Researcher: How does a binder grip a surface where oily aromatic rings lie among hydroxyls and charges? That is the problem at this site on a Desulfolutivibrio response regulator.

The target is: MATICIADDDITSRHTLRAIVSGEGHDVVEASDGAEALRAVNERRVDLLLTDIFMPGVEGLEVIRILRESHPGLPVIAFTTGSTFTAYETLNWARSYGVSGALTKPFSREDILGEVRKVLPRA

The starting minibinder is: MSEEEVKKLVERLAKASNKPDEKSLDKIVRDLEELARRVSPEVGEKVGEKARKLKEEDPEELRNVARAVRFAYKNGSAEDASDFLLRFAKSQ

Backbone model:
């Protein structure tokens, strides 16, 4: 069992991710933007961050860059919507910051659980 | 264009990318084209063409282009932002 922070400004996407990871027995902390995600990681023991790249305010790429410095051992799985030019460019940037996984929405339950299991041992 | 002018353009792009209205999209198109001319007039023209098409076909992607330019500039340099726009100009 782990504590997973899910940062996504899309309520439907965030709730879907919550249902998937909670079904595996993990605790969930939700964040609707980058500032909330940073606060959650700083104020709680978070074992994994799942973050959307494009969020209002502090963007997901900025969150990743900041946490790379302050929490270098925290695994991050980054995701974005679609197969657009910016989706590919920004996922590549996230990979260059050393994220543990990178996915495009829509993703299957198996896709996200596969990435989570690579990072977190099953309880 | 000067480093200060680049900074002002990038800041305007960031502000416009977070506004939901259609006027913000027009500002994004204009500013992307202007910034891309830093690379060359030809890249500026191509960026403007693609940005106008995105405004009509995928406005959220246009906003994401603006956000990505700002990120490249802030976490790199004016040159990194220019390189991103060159790749955008060359993309399918």
């Amino acid at each position: 069992m782990a504590t997973i922070c899910i940062a996504d400004d899309d309520i439907t996407s965030r709730h879907t991710l919550r249902a998937i990871v909670s079904g595996e027995g993990h605790d969930v902390v939700e964040a609707s933007d980058g500032a909330e995600a940073l606060r959650a990681v700083n104020e709680r023991r978070v074992d994994l961050l799942l973050t959307d790249i494009f969020m209002p305010g502090v963007e997901g790429l900025e969150v990743i860059r900041i946490l790379r410095e302050s929490h270098p051992g925290l695994p991050v799985i980054a995701f974005t919507t679609g197969s657009t030019f910016t989706a590919y460019e920004t996922l590549n940037w996230a990979r260059s910051y050393g994220v543990s996984g990178a996915l495009t929405k829509p993703f299957s339950r198996e896709d996200i659980l596969g990435e989570v299991r690579k990072v977190l041992p099953r309880a | 264009m000067s480093e200060e002018e680049v900074k002002k353009l990038v800041e305007r792009l960031a502000k416009a990318s977070n506004k939901p209205d259609e006027k913000s999209l027009d500002k994004i198109v204009r500013d992307l084209e202007e910034l891309a001319r830093r690379v060359s007039p030809e890249v500026g023209e191509k960026v403007g063409e693609k940005a106008r098409k995105l405004k009509e076909e995928d406005p959220e992607e246009l906003r994401n282009v603006a956000r990505a330019v700002r990120f490249a500039y802030k976490n790199g340099s004016a040159e990194d932002a220019s390189d991103f726009l060159l790749r955008f100009a060359k993309s399918q």

Modeller: It has to cover the rings while leaving the polar groups with partners. All structures and binding outcomes here are computed, not measured. On the binder's fourth helix, Glu61 hydrogen-bonds to target Thr84 and Thr86, and Phe71 lies against target Leu61, Trp93 and Tyr97. Its fifth helix covers target Phe85. This design is our first reference.

Researcher: What do the binder swaps D58E+N75M+R87N do?

Modeller: They are predicted to be neutral, so the reference stays. Binder Met75 trades a hydrogen bond to target Arg65 for contact with it and Glu62. Binder Asn87 gives up the salt bridge to target Glu89, while loop position 58 still only grazes the target. Those polar links appear dispensable, unless the swaps offset each other.

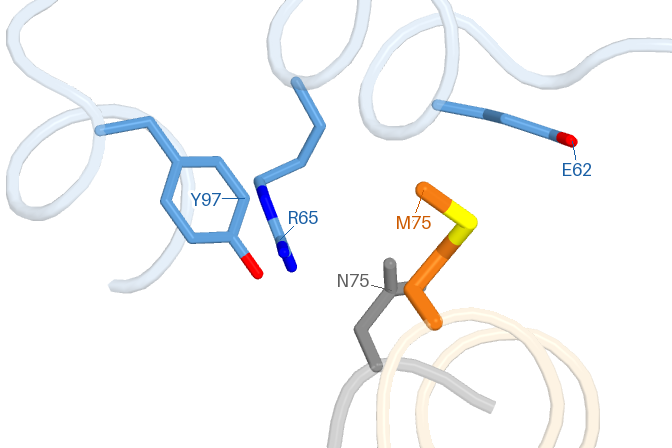
N75M near target Glu62, Arg65 and Tyr97, with the old side chain gray, the new one orange and target residues blue. Here and below, any dashes link polar atoms that lie close in one sampled model; the discussion ignores those that don't recur across predictions.

Researcher: And D58E+F71Y+R87Y?

Modeller: That design scores far below the reference and has no reliable placement on the target. Tyr71 adds a hydroxyl to a binder ring that sits in largely hydrophobic surroundings, a possible cost, though Tyr87 could also be responsible.

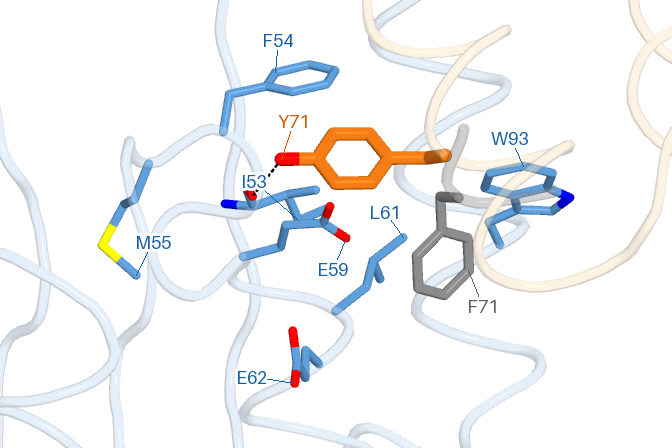
F71Y with target Phe54, Leu61, Glu62 and Trp93.

Researcher: What about A68S+R70F+F88L?

Modeller: It is predicted to be harmful. Binder Ala68 touches target Trp93, whereas the more polar Ser68 leaves it and only brushes neighbouring residues. Binder Leu88 still meets target Phe85, and position 70 makes no lasting contact either way.

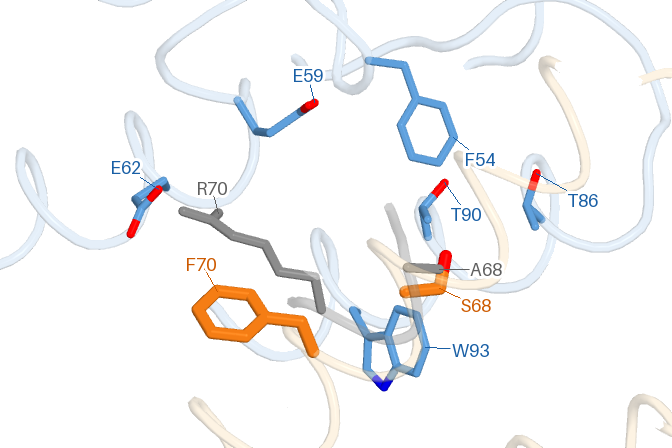
A68S and R70F with target Phe54, Thr86, Thr90 and Trp93.

Researcher: How does R67T+A72I+F84I fare?

Modeller: It scores below the reference. Binder Phe84 spans target Phe85, Glu89 and Trp93, but Ile84 reaches only Phe85. Binder Ile72 keeps Trp93 while Ala68 loses it. New contacts from binder Thr67 and Arg70 to target Glu59 apparently don't compensate.

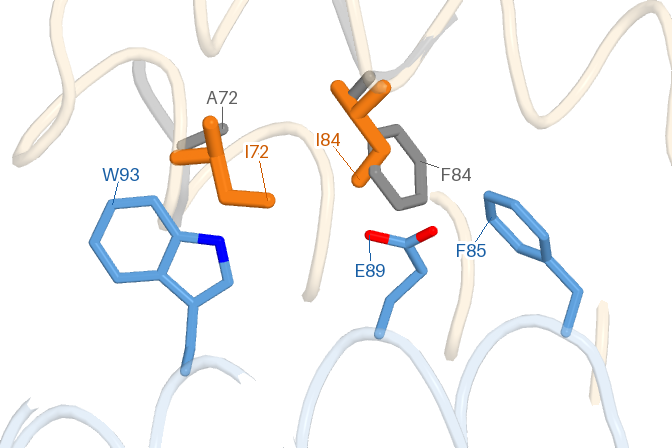
F84I and A72I with target Phe85, Glu89 and Trp93.

Researcher: And N64T+N75Q+R87K?

Modeller: The combination is predicted to be strongly deleterious, and its docking is uncertain. Binder Asn64 normally lies against target Phe54 and Thr86, where branched threonine may fit poorly, but these chemically mild swaps offer no clear explanation.

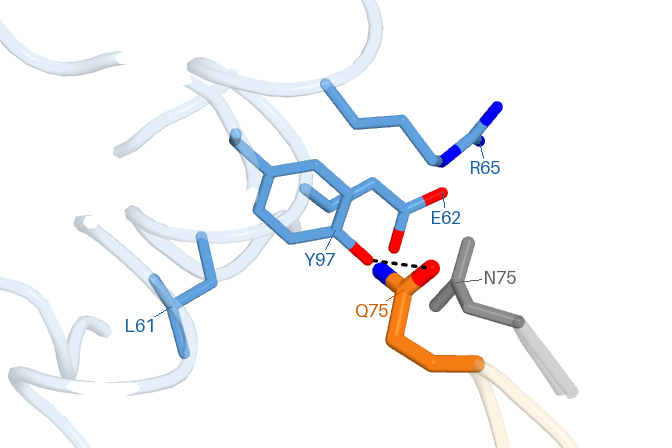
N75Q with target Leu61, Glu62, Arg65 and Tyr97.

Researcher: What happens with R67H+A68M+V69T?

Modeller: It scores above the reference and replaces it. Where binder Ala68 touches only target Trp93, Met68 reaches Thr86, Glu89 and Thr90 too, so its flexible nonpolar chain plausibly fills spare room. Binder His67 moves from target Phe54 to the loop at Gly57 and Val58, and binder Phe71 gains target Val58 and Glu62. Thr69 stays off the interface. All three swaps carry forward, with none individually proven.

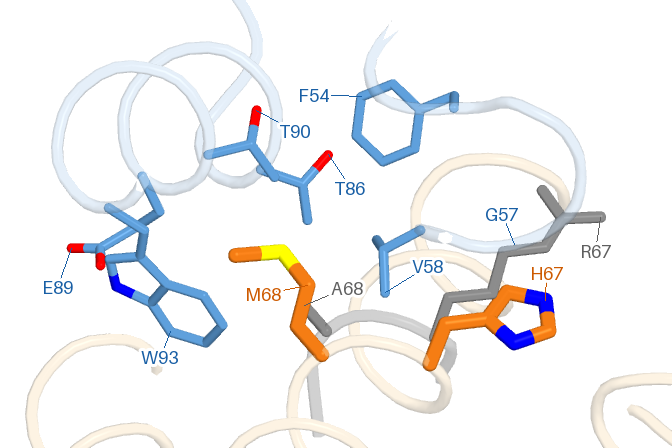
A68M and R67H with target Gly57, Val58, Thr86, Glu89, Thr90 and Trp93.

Researcher: From there, A72P+K74R+F88L?

Modeller: That is predicted to be very harmful, despite a salt bridge from binder Arg74 to target Glu62. Binder His67 loses the target loop, and Met68 loses target Trp93. Proline lacks the backbone hydrogen a helix needs, so Pro72 may distort the fourth helix.

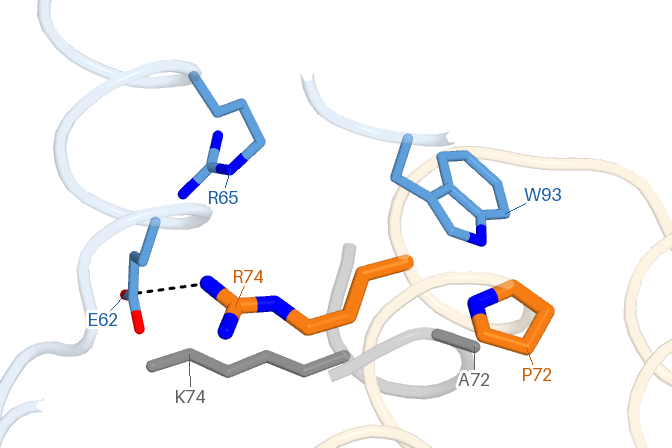
K74R and A72P with target Glu62, Arg65 and Trp93.

Researcher: What about E61K+F84Y+F88I?

Modeller: It scores far below the reference, with no dependable binding arrangement. Binder Glu61 hydrogen-bonds to target Thr84 and Thr86 and the backbone of Phe85 and Thr86. Lysine cannot accept such bonds, a plausible cause, although both binder rings beside target Phe85 also change.

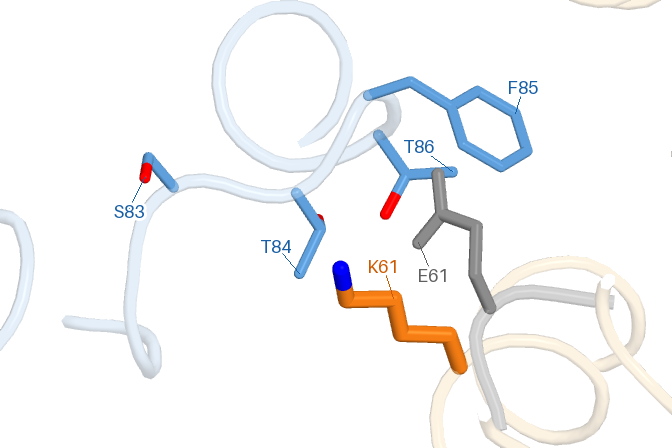
E61K with target Ser83, Thr84, Phe85 and Thr86.

Researcher: And E61Y+F71G+F88M?

Modeller: This is predicted to be severely deleterious, and its position on the target is unresolved. The binder loses both the carboxylate at 61 and the ring at 71, and glycine also tends to weaken helices. Either swap might suffice.

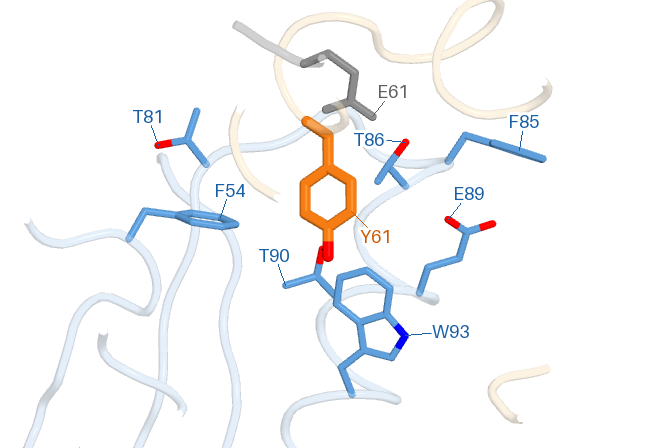
E61Y with target Phe54, Phe85, Thr86 and Trp93.

Researcher: How about E61S+M68N+F88V?

Modeller: It scores far lower than the reference, without a trustworthy complex. Binder Ser61 is probably too short for the target's threonine loop, Asn68 puts an amide where methionine meets target Trp93, and Val88 offers target Phe85 less surface.

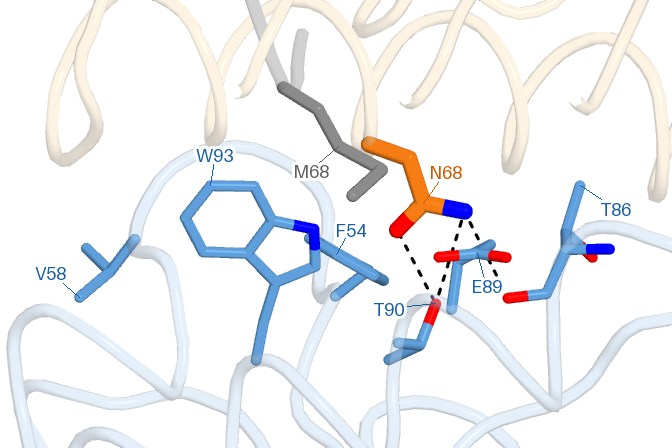
M68N with target Thr86, Glu89, Thr90 and Trp93.

Researcher: What does I28V+N64R+A72V do?

Modeller: It is predicted to be beneficial and becomes the reference. Binder Arg64 keeps asparagine's contacts with target Phe54 and Thr86 and adds a hydrogen bond to Thr86. Binder Val72 rests against target Trp93, which alanine only grazes. Met68 shifts from target Thr86 toward Leu61, and binder Phe84 loses Trp93. Val28, on the second helix, is off the interface. The longer reach at 64 and extra bulk at 72 may both contribute.

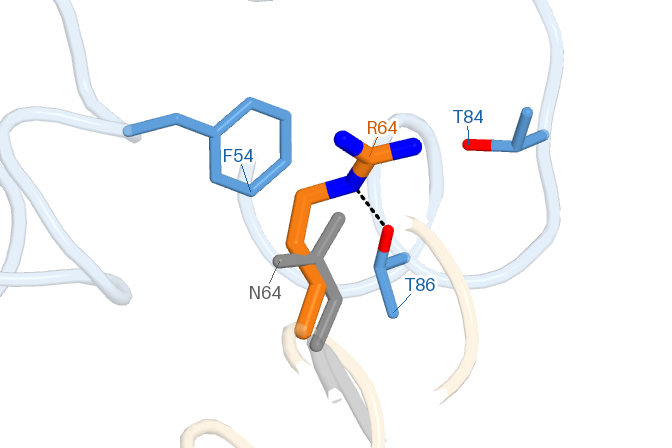
N64R with target Phe54, Thr84 and Thr86.

Researcher: And D58E+R64E+F71T?

Modeller: That design scores far below the new reference and cannot be placed with confidence. Binder Glu64 reverses the charge beside target Thr86, while Thr71 is probably too small to cover target Leu61, Trp93 and Tyr97.

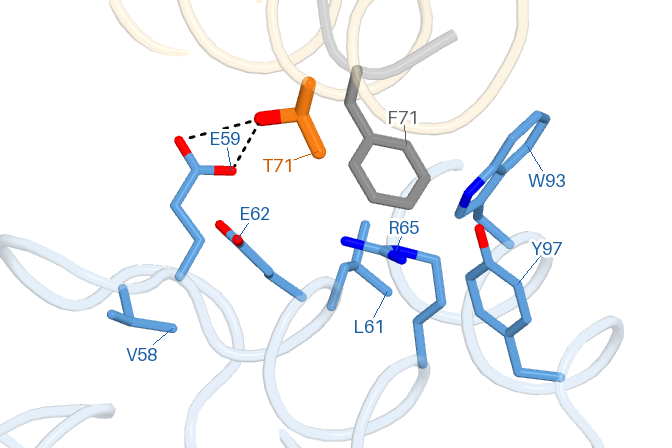
F71T with target Val58, Leu61, Trp93 and Tyr97.

Researcher: What about V72Y+N75M+D80A?

Modeller: It is predicted to be harmful. Binder Tyr72 gains a hydrogen bond to target Glu89, but Met68 loses target Leu61 and Trp93, perhaps crowded by the ring. Binder Ala80 also drops aspartate's contact with Trp93, and Met75 cannot keep the hydrogen bond to target Arg65.

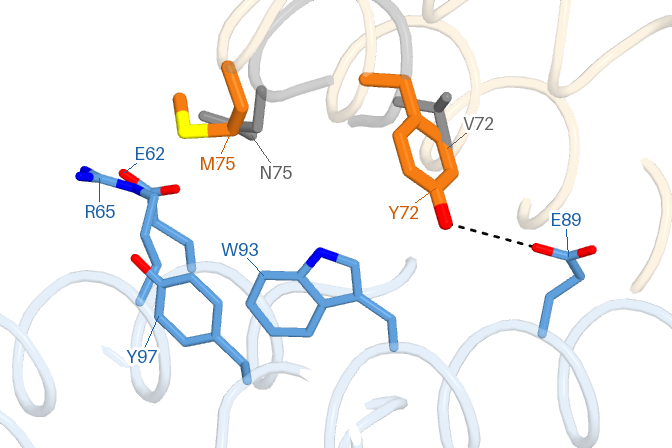
N75M and V72Y with target Arg65, Glu89 and Trp93.

Researcher: And F71Y+V72A+F84M?

Modeller: It scores well below the reference, a large drop. Binder Tyr71 hydrogen-bonds to target Tyr97 and the Leu61 backbone but loses Glu62 and Arg65. Binder Ala72 hardly reaches target Trp93, while Met84 keeps phenylalanine's partners. The new bonds seem not to repay the lost packing.

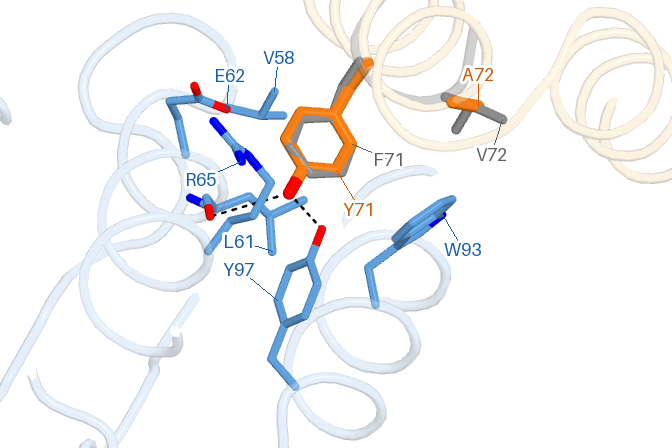
F71Y and V72A with target Leu61, Glu62, Arg65, Trp93 and Tyr97.

Researcher: How does E61D+H67L+N75D fare?

Modeller: The prediction is strongly deleterious. Binder Asp61 keeps the charge but, being shorter, holds only target Thr86, losing Thr84 and the backbone bonds. Binder Leu67 leaves target Gly57 and Val58 for Glu59. Binder Asp75 turns from target Arg65 to Trp93 and Tyr97, and binder Lys74 ends up near the like-charged Arg65.

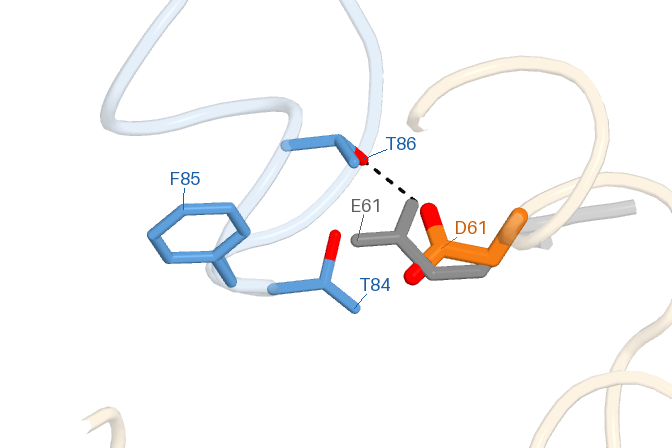
E61D with target Thr84, Phe85 and Thr86.

Researcher: What about R64K+M68W+F84R?

Modeller: It scores far below the reference, leaving no credible fit to inspect. Binder Trp68 may be too bulky for methionine's space, and Arg84 puts a charge against target Phe85. Lys64's share is unclear.

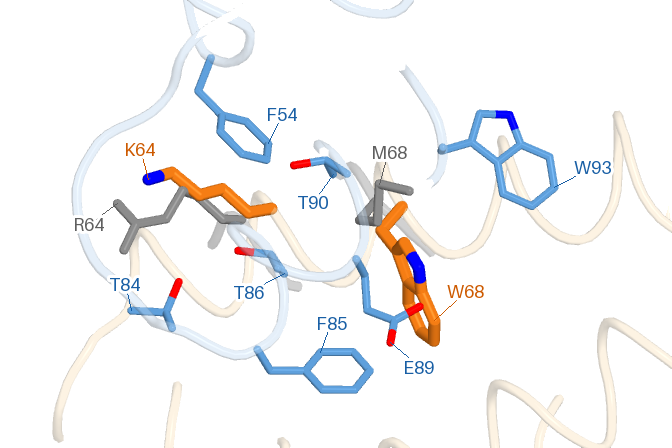
M68W and R64K with target Phe54, Thr86, Thr90 and Trp93.

Researcher: And R64N+V65A+M68R?

Modeller: That is predicted to be very harmful. Binder Arg68 forms a salt bridge with target Glu59 and a hydrogen bond to Thr90, but abandons Glu89 and Trp93. Binder Asn64 loses the hydrogen bond to target Thr86, and Ala65 only skims it. Again, polar gains seem a poor exchange for packing.

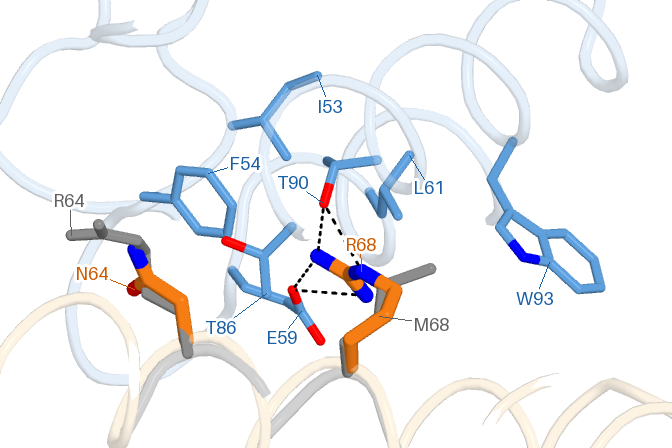
M68R and R64N with target Glu59, Leu61, Thr86, Thr90 and Trp93.

Researcher: Which design is best overall?

Modeller: The one carrying R67H+A68M+V69T and I28V+N64R+A72V. It scores far above the start, with a confidently modelled interface.

Its sequence is: MSEEEVKKLVERLAKASNKPDEKSLDKVVRDLEELARRVSPEVGEKVGEKARKLKEEDPEELRRVAHMTRFVYKNGSAEDASDFLLRFAKSQ

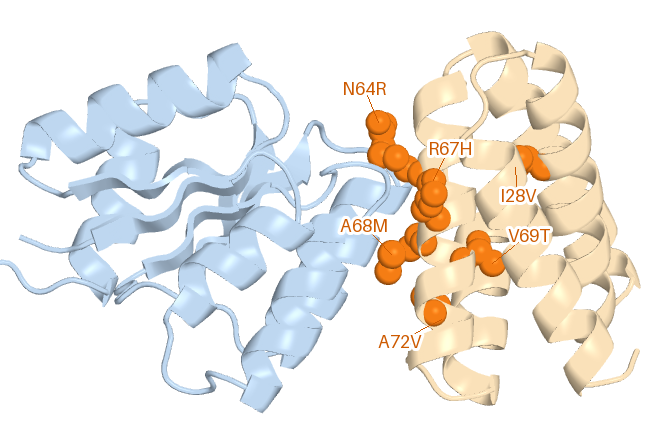
The final complex, with the target pale blue, the binder pale orange and side chains that differ from the start as orange spheres.

Researcher: So what does this target want from a binder?

Modeller: The predictions favor a nonpolar centre around target Leu61 and Trp93, supplied by the binder's plain ring at Phe71, flexible Met68 and compact Val72. At the target's threonine loop, they favor a full-length carboxylate, binder Glu61, with Arg64 as a long hydrogen-bond donor. Binder His67 suits target Gly57 and Val58, and binder Phe84 and Phe88 cover target Phe85. Polar links from binder positions 75 and 87 look more negotiable.

Since swaps come in groups, individual preferences remain inferences. Still, the predictions argue against replacing Glu61, shrinking or hydroxylating Phe71, putting polar or oversized residues at 68 or proline at 72, and giving up contact with target Trp93 to gain a polar bond.